# A nanobody around a loop phenylalanine

A phenylalanine in a loop of the target, a DUF5519 family protein from Hyphomicrobiales, lies at the centre of this site, ringed by nanobody side chains. Every structure and outcome here is computed: a prediction of the interface, rather than an experiment, decides each verdict.

Target sequence: MKSESRFGRSITEEVRSWFGVTVTISRRGETLFMVNRREIGCLYGDSVALFRFDPALRTQLLLAGRVADHPLYPRGSGPAVRRMISETDARDVVRLIWVNYESAIAGFNRRAELAAMPVLAERMVAN

Starting nanobody: EVQLQASGGGLVQAGGSLRLSCAASGRPLSDDTVAWFRQAPGKEREFVTAIIWSGGITSYTDSVKGRFTISRDNAKNTVYLEMNSLKPEDTAVYYCATAERVYSYKGMLTSDKTYWGQGTQVTVSS

Predicted structure:
């Protein structure tokens, strides 16, 4: 599967600029973002992002309408899903990947503050 | 406040090696990202490599992967850049930089809390 959408390409350009991130392609052609052997987000095709979150955070994001349950999994199981129809969706996908990035980094930086986050929040996925 | 001293540059033949050092004084780098950037004549400053000090997480621009290695020495409050298999395209002034809790090279380039060392010239002859 090729990621040819402006959303997928733009998200990947932004996320790969984060220190420690590697980008790999899964057996099913998904774009996987990894840091320290931990997956922080996944793009399937050019229209869907997939995430795994701790249950409490997953519930909060579902209630806020920022993610949905995956249609092929029982409610509350499997990856959380975000469709990308607009640039607003793509920007929020970058923010959702960042949530997992921050969590992955916090295990090494303890109580680090995230001084660079406002730049990420303002930029479209390409910068 | 932190002060950075970059050193170790020089003239080397293609295929050769150099080790750059970035020594910090004023405070420990325990919450910092330390990065190397480089600037060739007529070009913009570009990212080379970084290390998130406390976790040891490293990042490299594609053109240097497998040839350059960043490392730290906590006792000396110093970051090293081992450069192997050098190419003429690596010729540039190399700058080290540090910033607390900044996790992308774009953030380091735009933040007013980034501290920059003096550059050290690396020249790779063909």
């Amino acid at each position: 599967m090729k990621s040819e959408s402006r959303f997928g390409r733009s998200i990947t350009e932004e996320v790969r600029s984060w220190f420690g991130v590697t980008v790999t392609i899964s057996r099913r052609g998904e774009t996987l973002f990894m840091v320290n052997r931990r997956e922080i987000g996944c793009l399937y095709g050019d229209s869907v992002a997939l995430f795994r979150f701790d249950p409490a955070l997953r519930t909060q994001l579902l209630l806020a309408g920022r993610v949905a349950d995956h249609p092929l999994y029982p409610r509350g199981s499997g990856p959380a899903v975000r469709r990308m129809i607009s640039e607003t969706d793509a920007r929020d996908v970058v923010r959702l990947i960042w949530v997992n990035y921050e969590s992955a980094i916090a295990g090494f930086n303890r109580r680090a503050e995230l001084a660079a986050m406002p730049v990420l929040a303002e930029r479209m996925v390409a910068n | 406040e932190v002060q950075l001293q970059a050193s170790g540059g020089g003239l080397v033949q293609a295929g050769g090696s150099l080790r750059l050092s970035c020594a910090a004084s004023g405070r420990p780098l325990s919450d910092d990202t330390v990065a190397w950037f480089r600037q060739a004549p007529g070009k913009e400053r570009e990212f080379v490599t970084a290390i998130i000090w406390s976790g040891g997480i490293t990042s490299y621009t594609d053109s240097v992967k497998g040839r350059f290695t960043i490392s730290r020495d906590n006792a000396k409050n110093t970051v090293y850049l081992e450069m192997n298999s050098l190419k003429p395209e690596d010729t540039a002034v190399y700058y080290c930089a540090t910033a607390e809790r900044v996790y992308s090279y774009k953030g380091m380039l735009t933040s007013d809390k980034t501290y920059w060392g003096q550059g050290t010239q690396v020249t790779v002859s063909s």

Numbering runs sequentially along each chain and follows no antibody scheme. That phenylalanine is target Phe19, and binder Thr33, Phe47, Ala50, Ile52, Ser59, Tyr105 and Met108 gather around it. Binder Tyr103 shares a backbone hydrogen bond with it and rests against the target's helical Trp98, Tyr101 and Ile105.

## CDR3 positions 101 and 104

Round 1 makes the replacement R101G, removing a binder arginine that only grazes target Glu113. It would seem that predicted affinity stays about where it was. Glycine finds no lasting partner, the pose shifts, and binder Tyr103 leaves target Ile105. The arginine apparently adds little at this stage, and the starting nanobody remains the working design.

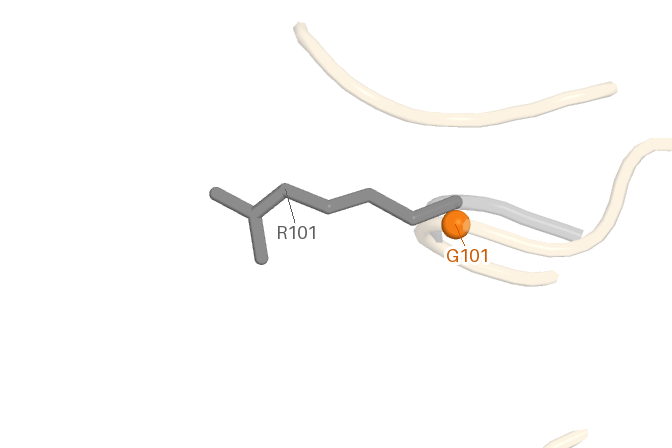
R101G, with the old binder laid onto the new pose and no target residue near enough to draw; close-ups show old side chains gray, new ones orange and target residues blue. Each close-up shows one of several predicted models, with close polar atoms joined by dashes; only those that persist from model to model count as bonds in the text.

Round 2, R101F/S104R, changes the same arginine along with binder Ser104, which lies against target Trp18. According to the prediction, this variant binds far worse than the working design. No reliable pose emerges, and the pairing hides which replacement is responsible.

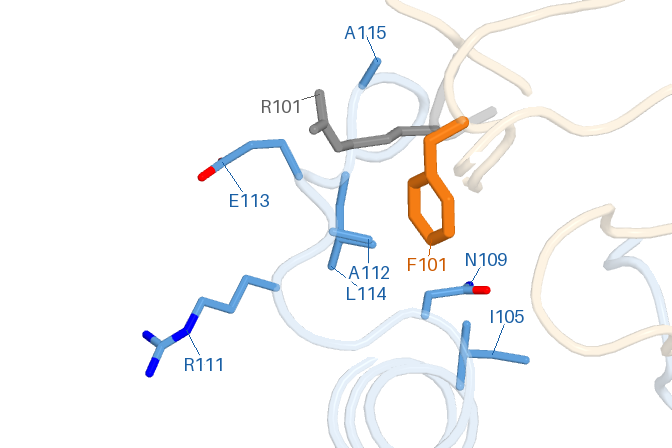
R101F, laid onto the earlier pose, with target Ile105, Asn109 and Arg111 through Ala115.

Round 3 tries S104K alone, again removing the serine beside target Trp18. All told, the variant is predicted to bind much more weakly. It cannot be placed with confidence either. Both lysine and arginine at 104 accompany large losses, suggesting that a long, positive side chain fits poorly beside this loop.

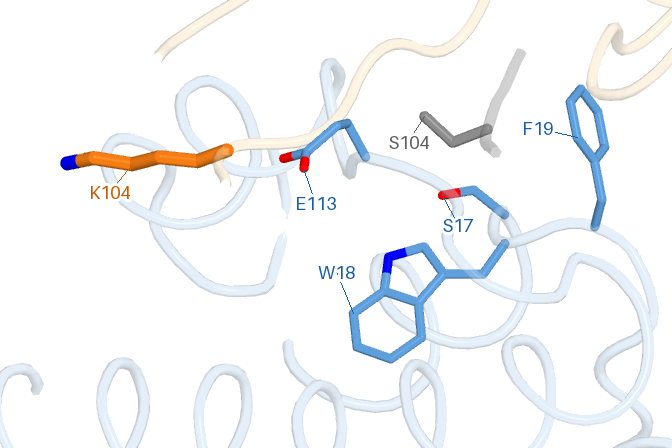
S104K, laid onto the earlier pose, with target Ser17, Trp18, Phe19 and Glu113.

## CDR2 and the Phe19 pocket

Round 4, T58A, trims a binder threonine that brushes target Gly20. With this replacement, modelled affinity will probably stay put. Alanine holds no steady contact, so the threonine seems to contribute little, and the working design is unchanged.

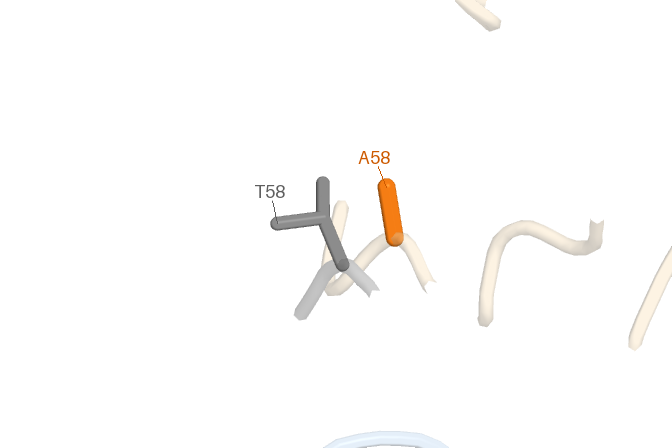
T58A, with no target residue near enough to draw.

Round 5, G55V, adds a side chain where binder Gly55 just reaches target Phe108 and Asn109. The mutant's predicted binding is enhanced, and it becomes the working design. Val55 settles against target Ile105. As the pose shifts, binder Ile57 meets target Asn36, binder Tyr105 leaves target Ser17, and binder Arg101 nears the like-charged target Arg110. Burying two branched, nonpolar side chains together plausibly outweighs those costs.

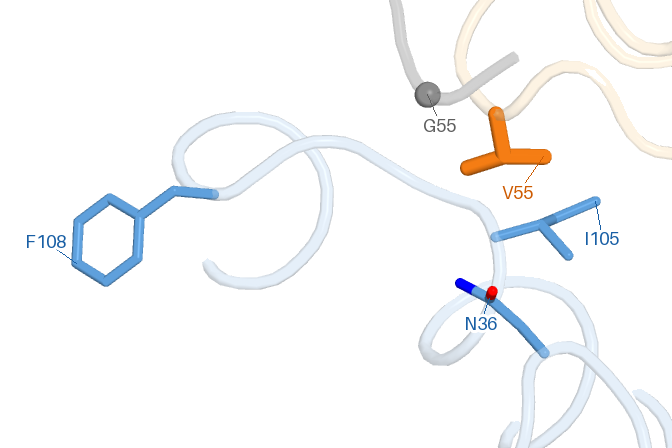
G55V, with target Asn36, Ile105 and Phe108.

Round 6 is I52L/M108L. Both binder residues touch target Phe19, and Ile52 also reaches target Ile105. It would seem that the pair leaves computed affinity higher, and both are carried forward. The leucines keep the same partners, while binder Asp31 gains a salt bridge to target Arg110. Leucine may fit the aromatic ring more snugly, but neither replacement can be credited alone.

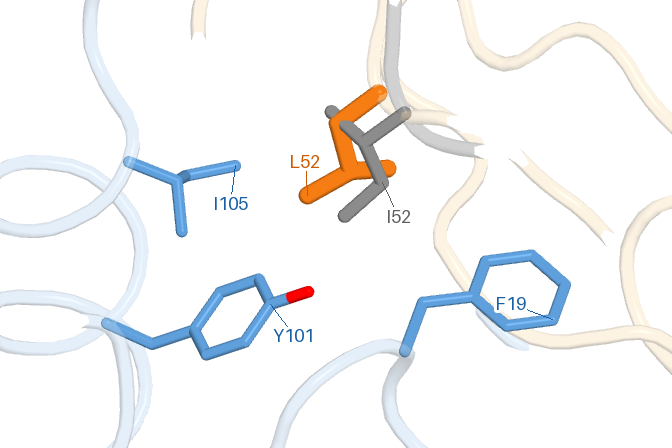
I52L, with target Phe19, Tyr101 and Ile105.

## The flank of CDR3

Round 7, T110V, alters a binder threonine with no lasting target contact. According to the prediction, the variant binds far worse than the working design. It yields no dependable pose, and the contacts do not explain why. Valine has a methyl where threonine has a hydroxyl, so perhaps that hydroxyl helps shape CDR3.

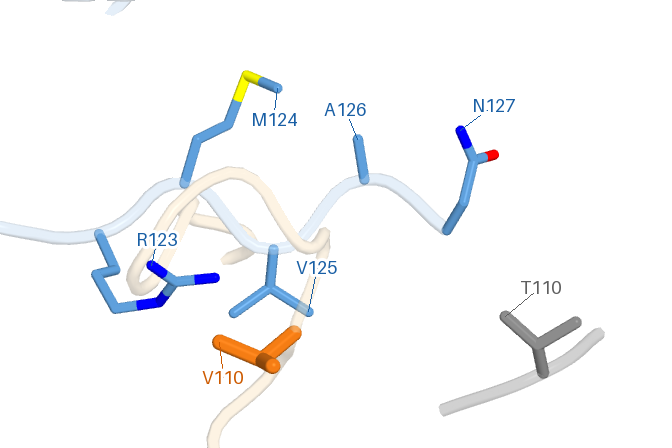
T110V, laid onto the earlier pose, with target Arg123 through Asn127.

## Binder positions 52, 57 and 107

Round 8, I57F/G107Y, replaces binder Ile57, which leans on target Asn36, and Gly107, which has no steady partner. All told, this variant is expected to bind much more weakly. Phe57 touches target Val35, Asn36 and Phe108, and Tyr107 lies against target Glu14 and hydrogen-bonds to it. However, the pose shifts, breaking the Asp31 salt bridge and a hydrogen bond from binder Ser54 to the backbone of target Ile105. Either ring may be pushing the nanobody out of a better fit.

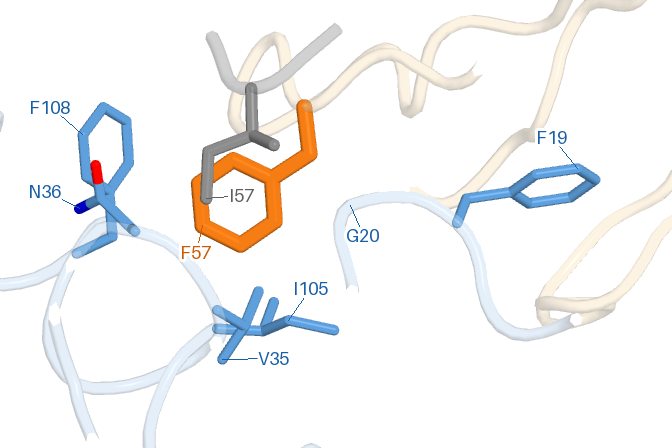
I57F, with target Phe19, Gly20, Val35, Asn36, Ile105 and Phe108.

Round 9, L52F, enlarges the binder leucine that contacts target Phe19 and Ile105. With phenylalanine here, affinity is predicted to fall sharply. The ring keeps both partners, but the pose moves: binder Val55 leaves target Ile105 and, along with Ile57, meets target Phe108. The Ser54 hydrogen bond and Asp31 salt bridge are lost. A space that accepts isoleucine or leucine is probably too tight for a ring.

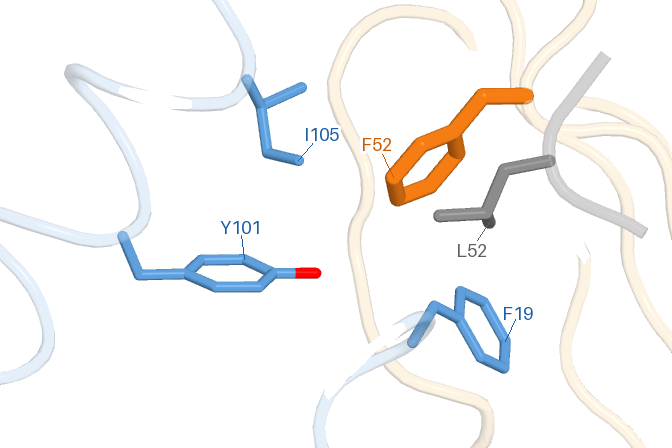
L52F, with target Phe19, Tyr101 and Ile105.

Round 10, I57P, changes only the binder isoleucine beside target Asn36. The mutant's computed binding is greatly diminished. Pro57 meets target Phe108 instead, and the shifted pose loses the Asp31 salt bridge and the hold of Ser54 and Val55 on target Ile105. Proline restricts the backbone and lacks an amide hydrogen, which may distort CDR2.

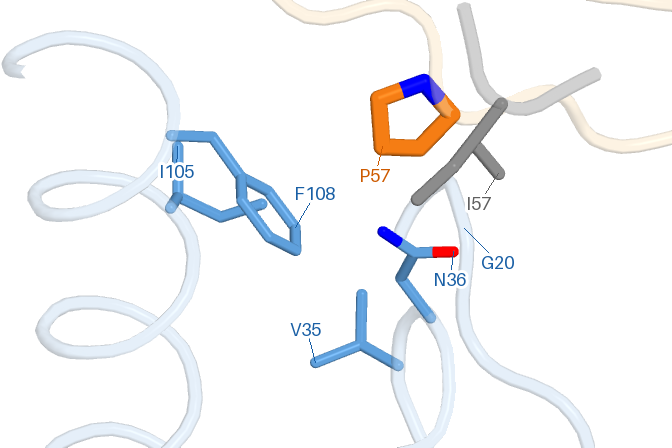
I57P, with target Gly20, Val35, Asn36, Ile105 and Phe108.

Round 11, I57M/G107R, again replaces the isoleucine at target Asn36 and the unengaged glycine. It would seem that modelled affinity ends up far lower. Met57 reaches target Phe19, Ile105 and Phe108, and Arg107 forms a salt bridge with target Glu14. The pose moves at the expense of the Asp31 salt bridge and the hydrogen bonds from binder Ser54 and Ser59 to the target backbone. The two effects cannot be separated, though every departure from Ile57 accompanies a shift, hinting that it helps seat CDR2.

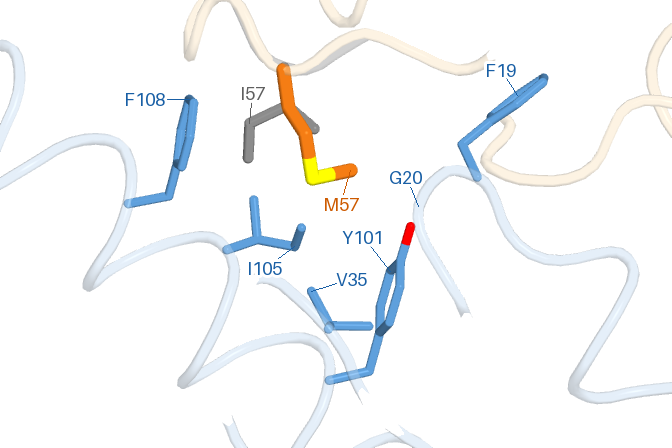
I57M, with the old binder laid onto the new pose, and target Phe19, Gly20, Val35, Tyr101, Ile105 and Phe108.

## CDR3 around Phe19

Round 12, Y105D, removes a binder tyrosine that rests on target Phe19. According to the prediction, the variant binds far worse than the working design. No trustworthy pose is found. Aspartate offers little nonpolar surface, and stripping water from its charge beside a phenyl ring is likely to be costly.

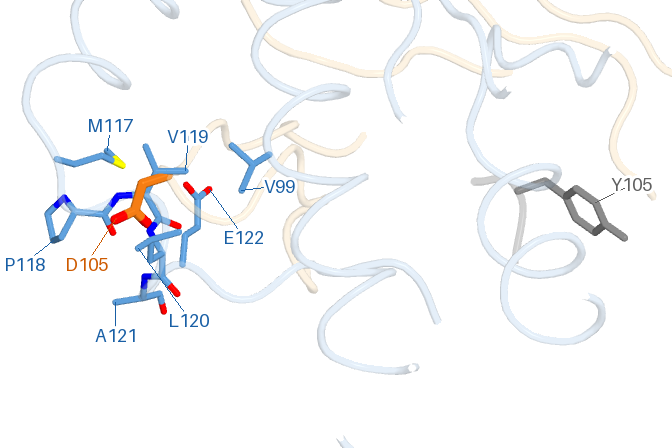
Y105D, laid onto the earlier pose, with target Val99 and Met117 through Glu122.

Round 13, L108R, changes another binder neighbour of target Phe19. All told, predicted binding is much weaker. Again the nanobody cannot be reliably placed. Methionine and leucine both serve here, so arginine probably disrupts a wall that needs to be nonpolar.

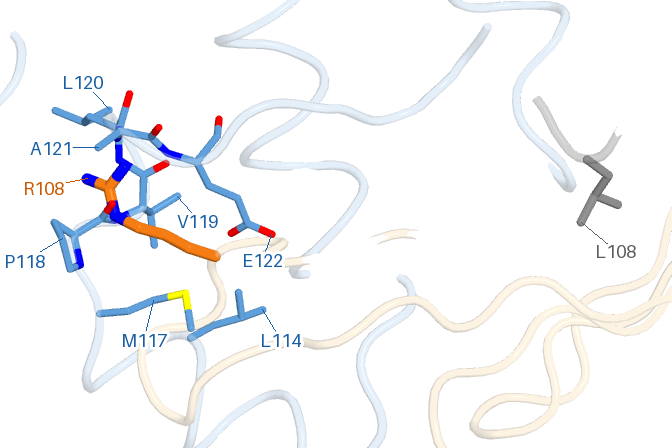
L108R, laid onto the earlier pose, with target Leu114 and Met117 through Glu122.

Round 14, Y103L, replaces the binder tyrosine that spans target Trp98, Tyr101 and Ile105 and pairs with the Phe19 backbone. With leucine there, affinity is expected to drop steeply. Leu103 retains those contacts and adds a backbone hydrogen bond to target Tyr101. Yet the pose shifts, binder Ile57 trades target Asn36 for Phe108, and the Ser54 and Asp31 links break. The broad aromatic ring may set the nanobody's angle in a way leucine cannot.

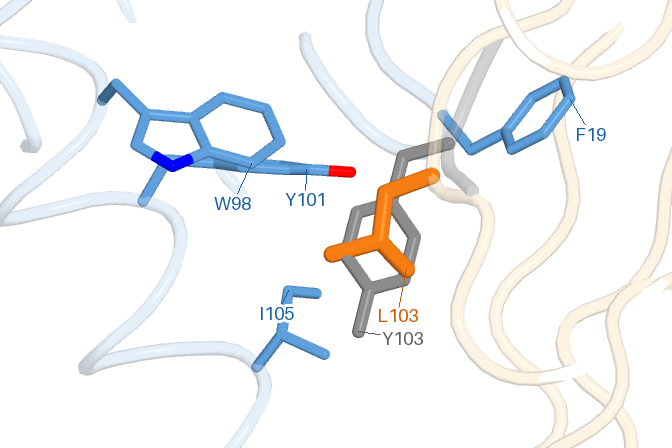
Y103L, with target Phe19, Trp98, Tyr101 and Ile105.

## CDR1 and the charged rim

Round 15, D31R, reverses the charge of binder Asp31, the salt-bridge partner of target Arg110. The mutant's predicted binding is enhanced, and the replacement is kept. Arg31 has no steady contact itself. Instead, target Glu102 gains a salt bridge with binder Arg101, plus a hydrogen bond and packing from Tyr103. The benefit seems indirect: releasing one charge pair may let CDR3 form a better one.

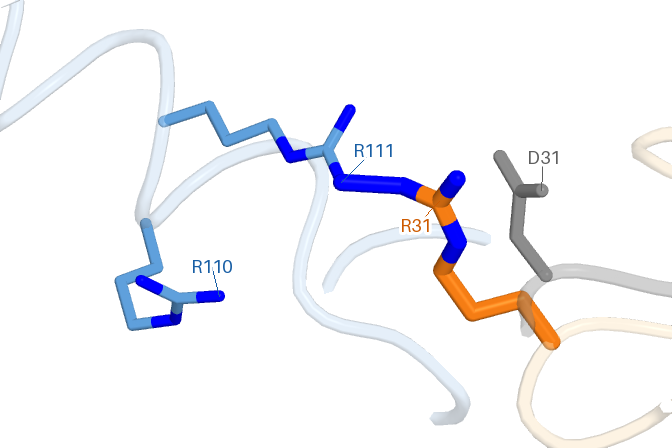
D31R, with target Arg110 and Arg111.

## The whole interface

The best design carries D31R/I52L/G55V/M108L. It is predicted to bind far better than the start, with a confidently modelled interface.

Final sequence: EVQLQASGGGLVQAGGSLRLSCAASGRPLSRDTVAWFRQAPGKEREFVTAILWSVGITSYTDSVKGRFTISRDNAKNTVYLEMNSLKPEDTAVYYCATAERVYSYKGLLTSDKTYWGQGTQVTVSS

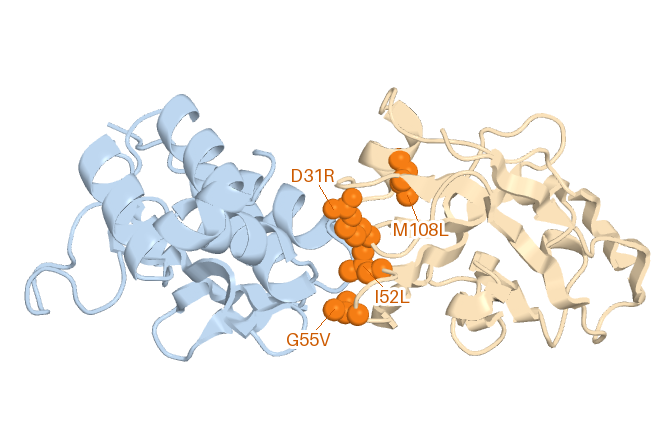
The final complex, with the target pale blue, the binder pale orange and side chains that differ from the start as orange spheres.

The predictions favor an uncharged, close-fitting pocket for target Phe19, built from binder Thr33, Phe47, Ala50, Ser59 and leucines at 52 and 108. Along the target helix, they favor tyrosine at binder position 103, valine at 55 against target Ile105, and serine at 54 bonded to that residue's backbone. At the edges, they prefer binder Ile57 against target Asn36, a small serine at 104, and arginine over aspartate at 31, with binder Arg101 paired to target Glu102.

They disfavor positive charge at binder positions 104 and 108, aspartate for Tyr105, leucine for Tyr103, a ring at 52, proline at 57 and valine at 110. Large residues at 107 are suspect but never tested alone. Extra contacts with target Phe108 or Glu14 bring no predicted gain when they come with a shift that pulls binder Ser54 off target Ile105.